The binder covers a mixed surface on its target, an HTH HARE-type domain-containing protein from Anaerolineae. Helices and a loop supply lysine, arginine and glutamate side chains along with nonpolar ones, while neighbouring strands and another loop present aromatic rings, a proline and an isoleucine.

The target's sequence is: MKILEPDYNSPPITDQALKILDVLQDKPGEWMKRKEIALALGKRRLTPYDIELLQRLCDEKLAEIGKRPNPTPIGFEYAYRAMSED

The starting design, a helical minibinder of 92 residues, is: HYSNYVISEKELREFLRQFGDARDMSKMEIQLMLEDWKEVAKKMGREKEAERSLARFEKKLGDLANRPGATPEEVAKLLIEVWRALKRFIAQ

Modelled complex:
């Protein structure tokens, strides 16, 4: 769903997007892996829609994405955190 | 019971529509599926049954991850292959 007014700098807000943002904001400053976010939402895995909403939150600067080195075949994992408010 | 360890076909199609050109996103999805496969095999007491398939797919993923010229299509093909194999494993 599109933002109602472009001058507010608000993301497109859905109930699911708000739940994801709440999950990230419950651990301010902490990076959460996709599996950890899913667990906090009561799921085994993020759906493609959940991943799209995470990207939208990052695009709107309410969250940020990071790549962390890890010892897996691909060598990295994605993690997210709520954007710091200053 | 264990069906929530694998995304539905509709969700797979949607993932590929949204992220199929994003090689790193698709590689990550494959990695997560392999991790879910290990977990479900452990919970079902079928670790030995899954061992050869997991080793093969982990090698394929590592080979794709190390090849700078790997195309989004090659990664998407592997994602579909792993998805089908995991779905079959869970259904047994």
């Amino acid at each position: 769903m599109k933002i109602l007014e472009p001058d507010y700098n608000s993301p497109p807000i859905t109930d699911q997007a708000l739940k994801i943002l709440d999950v990230l904001q419950d651990k301010p400053g902490e990076w959460m892996k996709r599996k950890e976010i899913a667990l906090a939402l009561g799921k085994r895995r993020l759906t493609p829609y959940d991943i799209e909403l995470l990207q939208r939150l990052c695009d709107e600067k309410l969250a940020e994405i990071g790549k962390r080195p890890n010892p897996t075949p691909i060598g990295f994992e994605y993690a997210y955190r709520a954007m710091s408010e200053d | 019971h264990y069906s929530n360890y694998v995304i539905s076909e509709k969700e797979l199609r949607e993932f590929l529509r949204q992220f199929g050109d994003a090689r790193d996103m698709s590689k990550m999805e494959i990695q997560l599926m392999l991790e879910d496969w290990k977990e479900v095999a452990k919970k079902m007491g079928r670790e030995k049954e899954a061992e050869r398939s997991l080793a093969r797919f982990e090698k394929k993923l590592g080979d794709l991850a190390n090849r700078p010229g790997a195309t989004p299509e090659e990664v998407a093909k592997l994602l579909i292959e792993v998805w089908r194999a995991l779905k079959r494993f869970i259904a047994q």

All structures and effects on binding described here come from computational prediction, and none has been measured. Each mutant is built on the running best and compared with it. Substitutions always refer to the binder.

What happens when K27L in helix 2 is combined with A55T in helix 3? The mutant is a better predicted binder and becomes the running best. The lysine only grazes the target's I74, whereas leucine rests against both I74 and F76. A nonpolar side chain plausibly suits that hydrophobic pair better than a charged one. Position 55 makes no lasting contact as either residue, so the contacts point to K27L, although its effect is not isolated.

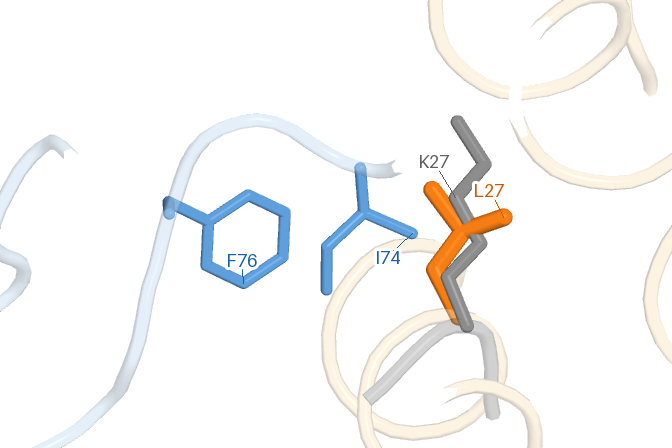
K27L beside the target's I74 and F76, with the old side chain in gray, the new one in orange and target residues in blue. Only one of the repeated predictions is pictured each time, with dashes for its possible hydrogen bonds; the text goes by what most predictions agree on, which may be fewer bonds.

How does Q31G, also in helix 2, fare? Predicted binding is reduced, and Q31 stays. The glutamine lies along the target's loop at T72, P73 and I74, and glycine keeps none of these contacts. Leaving the loop uncovered is the likely cost, and glycine's flexibility may also weaken the helix.

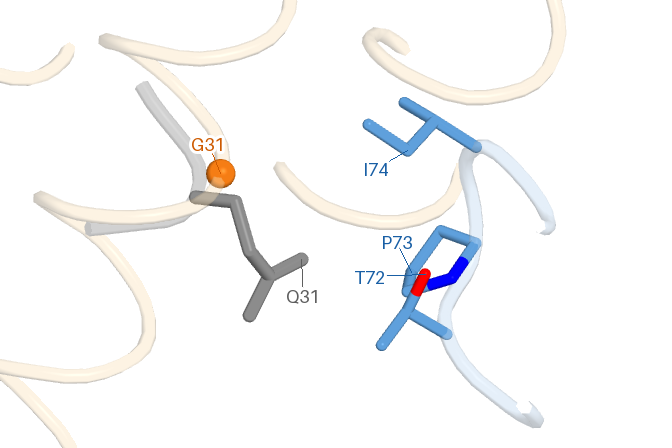
Q31G with the target's T72, P73 and I74.

What about V6F in the N-terminal loop together with L32D in helix 2? Predicted binding is essentially unchanged, and neither is kept. Phenylalanine brushes the target's R45, which valine does not reach steadily. Aspartate, like leucine, only skims the target's R34, and it adds a faint contact with K35 without forming a salt bridge. Meanwhile, binder L27 loses the target's I74 and binder Q31 loses P73. Small gains and losses may cancel.

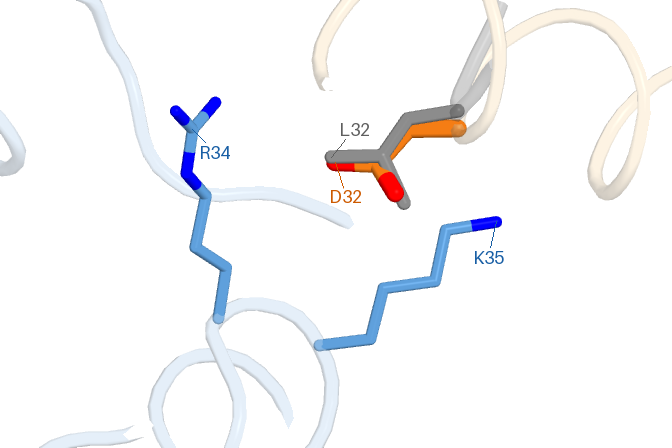
L32D with the target's R34 and K35.

Does N4D in the N-terminal loop make a difference? It is expected to enhance affinity and is carried forward. Asparagine makes only glancing contact with the target's R44 and R45, while the aspartate forms a backbone hydrogen bond to R44. A negative charge near two arginines may help settle the loop, even without a salt bridge.

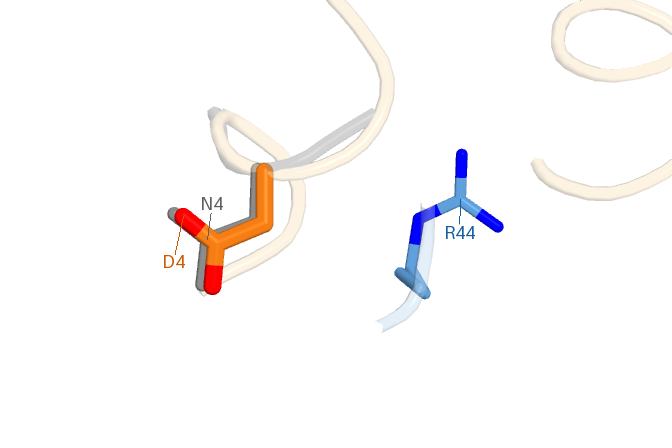
N4D with the target's R44.

What does A65Q do in helix 3? The mutant is a far poorer predicted binder and is dropped. Alanine sits against the target's I74, and glutamine reaches F76 as well. Elsewhere, binder M28 gains contact with the target's R34, but binder Q18 loses its hydrogen bond to the target's E52. These distant changes suggest that the larger side chain shifts the binder on the surface.

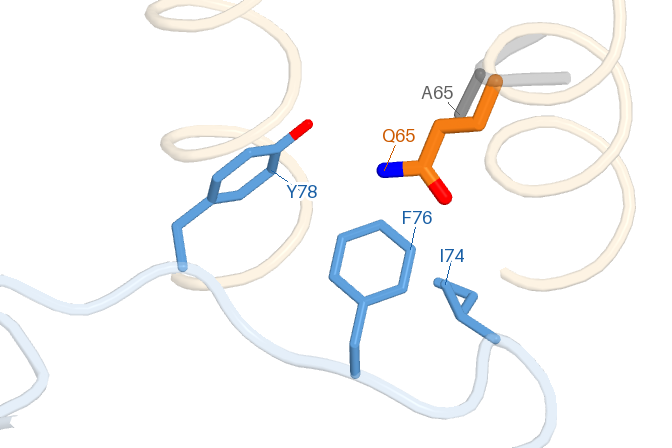
A65Q with the target's I74, F76 and Y78, the old binder laid onto the new pose.

How do E29D and L32F, both in helix 2, perform together? The mutant ranks far worse, so the running best stands. Position 29 keeps its salt bridge to the target's R34, and position 32 lies against R34 before and after. Binder D24 even gains contact with the target's Y78, and binder E35 pairs with the target's K35. The contacts do not explain the drop, and it cannot be assigned to either substitution.

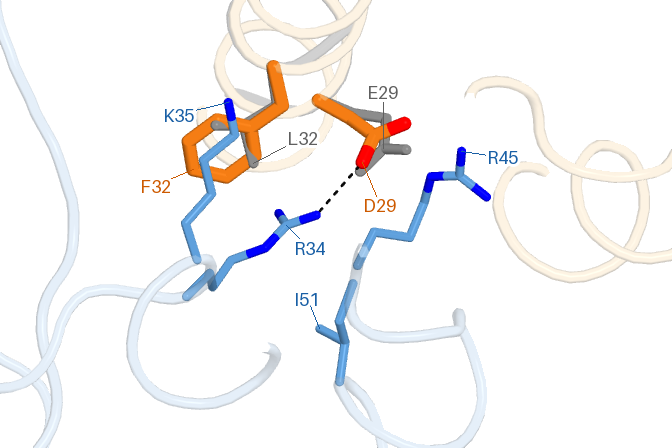
L32F and E29D with the target's R34, K35, R45 and I51.

What follows from I7L in the N-terminal loop plus D36P in helix 2? Predicted binding is sharply reduced, and both are discarded. In the running best, I7 leans on the target's R45, and D36 forms salt bridges with its K35, R44 and R45. The mutant cannot be placed on the target with confidence. D36P is the likelier cause, since proline removes the charge and disrupts helical hydrogen bonding, but the pair is not separated.

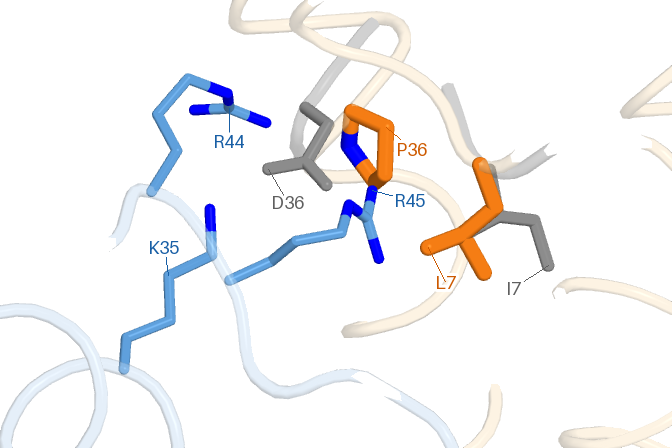
D36P and I7L with the target's K35, R44 and R45, the mutant laid onto the earlier design's pose.

What is the effect of F19Y in helix 1? It is expected to reduce affinity, and F19 remains. Phenylalanine touches the target's I51 and E52, whereas tyrosine keeps only I51. The added hydroxyl gains no hydrogen bond to the target and may force the ring into a less snug position.

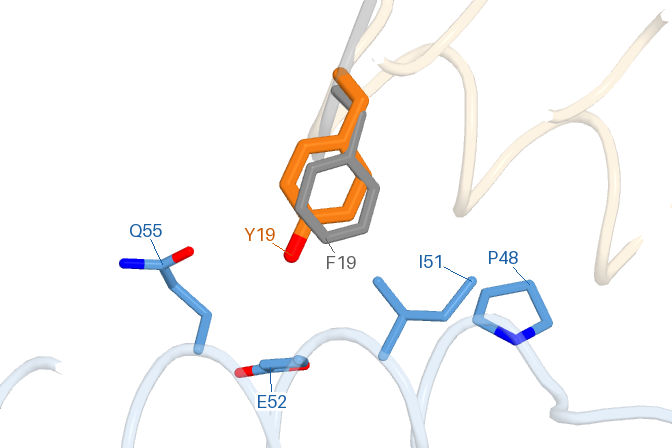
F19Y with the target's P48, I51, E52 and Q55.

Where does Q31E in helix 2, paired with L61G in helix 3, leave the design? The mutant is inferior by the score and is set aside. Glutamate adds a hydrogen bond to the target's T72 but gives up glutamine's contact with I74. Leucine covers the target's P73 and I74, while glycine scarcely reaches I74. Binder I30 moves onto I74, but binder M28 leaves it, and binder Y5 loses a backbone hydrogen bond to the target's R45. The new hydrogen bond probably cannot repay the lost nonpolar cover, though either substitution could contribute.

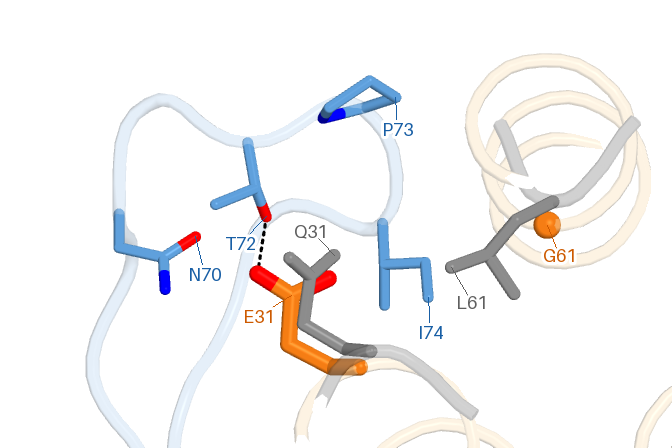
Q31E and L61G with the target's N70, T72, P73 and I74.

How does M25I in helix 2 compare? It ranks much worse and is not adopted. Methionine lies against the target's Y78, whereas isoleucine loses the ring and only brushes the target's R34 and Q55. Binder D24 picks up Y78, but binder M28 loses the target's I74. This site seems to need methionine's long, flexible chain, which a shorter, branched one cannot mimic despite being hydrophobic too.

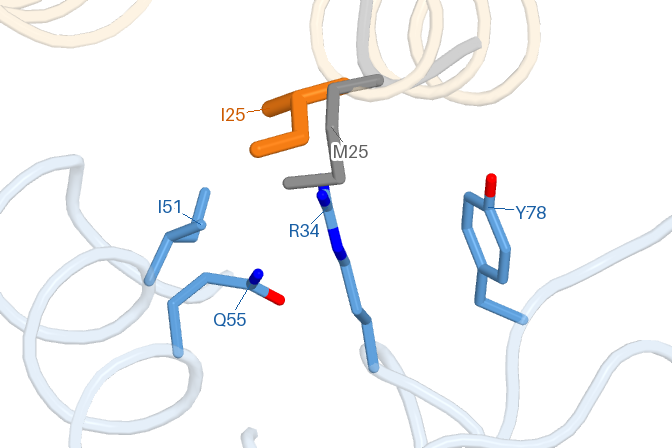
M25I with the target's R34, I51, Q55 and Y78.

What comes of E14L in helix 1 with M28E in helix 2? Predicted binding is improved, and this mutant becomes the running best. E14 sits near the like-charged E52 of the target, and leucine removes that pairing while settling against the target's P48. M28 spreads over the target's I74, F76, E77 and Y78. Glutamate keeps only Y78 among these, but hydrogen-bonds to its backbone and forms a salt bridge with the target's R34. Binder D24 also gains contact with Y78. Both relieved repulsion and new polar bonds could help, and their shares are unknown.

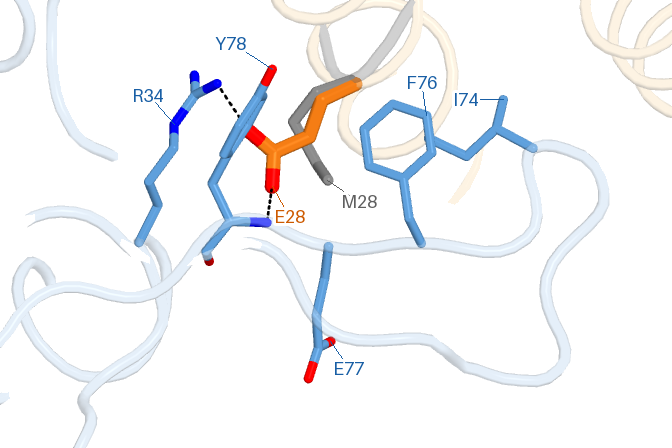
M28E with the target's R34, I74, F76, E77 and Y78.

What does A65I bring to helix 3? The mutant is a poorer predicted binder, so alanine stays. Both side chains touch the target's I74, but the surroundings rearrange. Binder E28 gains packing against the target's R34 and I74, and binder Q31 hydrogen-bonds to T72. In exchange, binder L27, Q31 and L32 lose the target's I74, P73 and K35, respectively. Together with A65Q, this suggests that position 65 has little room for a larger side chain, polar or nonpolar.

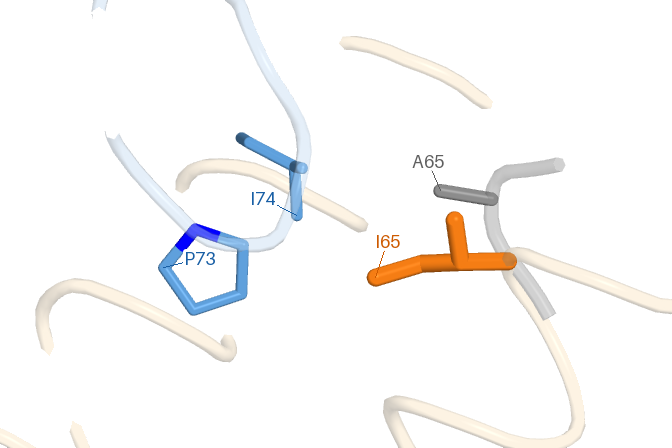
A65I with the target's P73 and I74.

What happens with R88K in helix 4? The mutant ranks about the same, and the running best is retained. Neither side chain contacts the target steadily, and the positive charge is conserved, so the interface has little reason to respond.

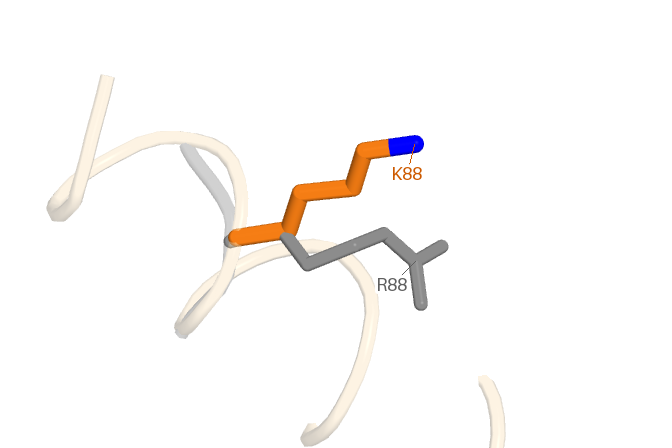
R88K, with no target residue close enough to be drawn.

How does I7P in the N-terminal loop turn out? It ranks better and joins the running best. Proline rests on the target's R45 as isoleucine does, but now binder V6 makes a backbone hydrogen bond to R45 and binder E11 forms a salt bridge with it. Binder D36 gives up its own bridge to R45, and binder F19 and L32 lose the target's Q55 and K35, respectively. Proline restricts the backbone, which may hold this loop in a shape that suits the arginine.

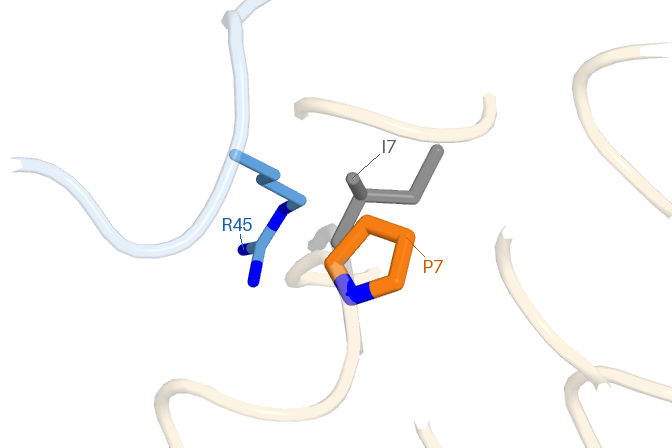
I7P with the target's R45.

What about Q18N in helix 1 alongside L86M in helix 4? Predicted binding is about level, and neither is carried forward. The shorter amide still hydrogen-bonds to the target's E52, and position 86 has no lasting contact with the target as either residue.

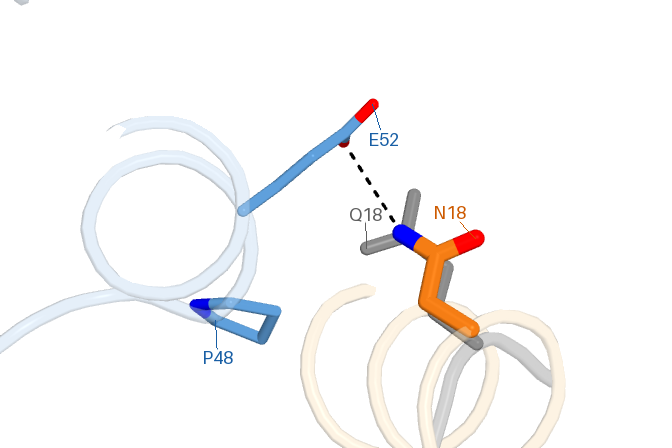
Q18N with the target's P48 and E52.

And what does Q18N do alone? Predicted binding is again essentially unchanged, and Q18 stays. This time asparagine only grazes the target's E52, and the hydrogen bond is absent. Since the outcome is similar with or without it, that bond probably contributes little.

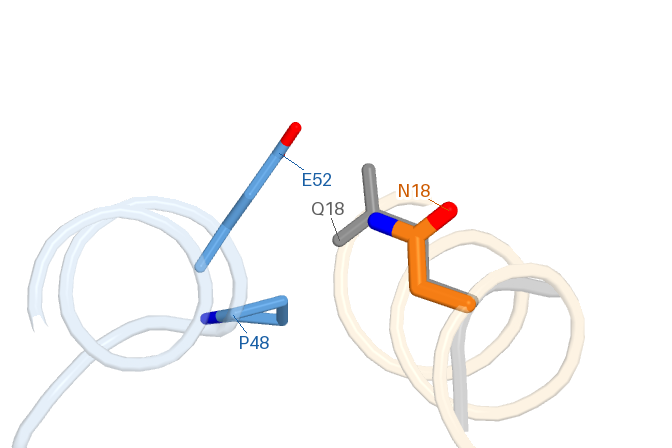
Q18N, made alone, with the target's P48 and E52.

The best design overall is the I7P mutant, which carries N4D, I7P, E14L, K27L, M28E and A55T. It ranks far better than the starting design, and its interface is predicted with confidence.

Its sequence is: HYSDYVPSEKELRLFLRQFGDARDMSLEEIQLMLEDWKEVAKKMGREKEAERSLTRFEKKLGDLANRPGATPEEVAKLLIEVWRALKRFIAQ

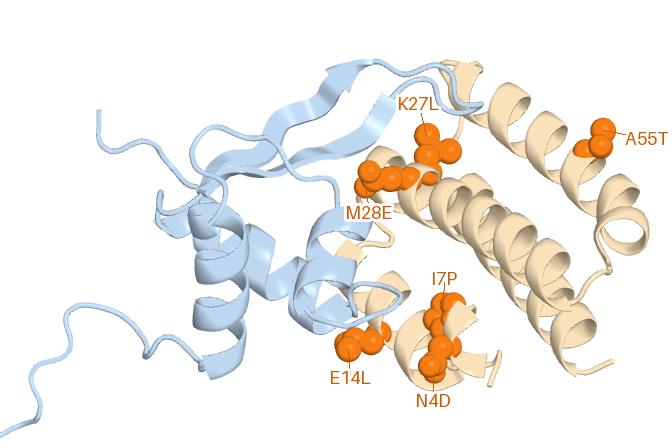
The whole final complex, with the target in pale blue, the binder in pale orange and the side chains that differ from the start as orange spheres.

The predictions favor a binder that meets this target's basic residues with acids: binder E28 and E29 at the target's R34, D36 at K35, E39 at R44, E11 at R45 and D24 at K67. They also favor aspartate at binder position 4 and proline at 7, in a loop that makes backbone hydrogen bonds to the target's R45.

The rest of the interface depends on close fit. Binder L14, F15 and F19 cover the target's P48 and I51, and the flexible binder M25 lies on its Y78. The target's T72–I74 loop is best served by a long side chain at binder position 31, leucine at 61 and a small alanine at 65. Binder L27 arrives with an improvement, although it has no steady contact in the final model.

The predictions argue against enlarging binder position 65, putting isoleucine at 25 or tyrosine at 19, and trimming 31 to glycine. On the evidence of paired substitutions only, they also discourage proline at 36, glycine at 61, E29D with L32F, and an acid at 14 near the target's E52. Conservative changes at binder positions 18, 86 and 88 make little predicted difference.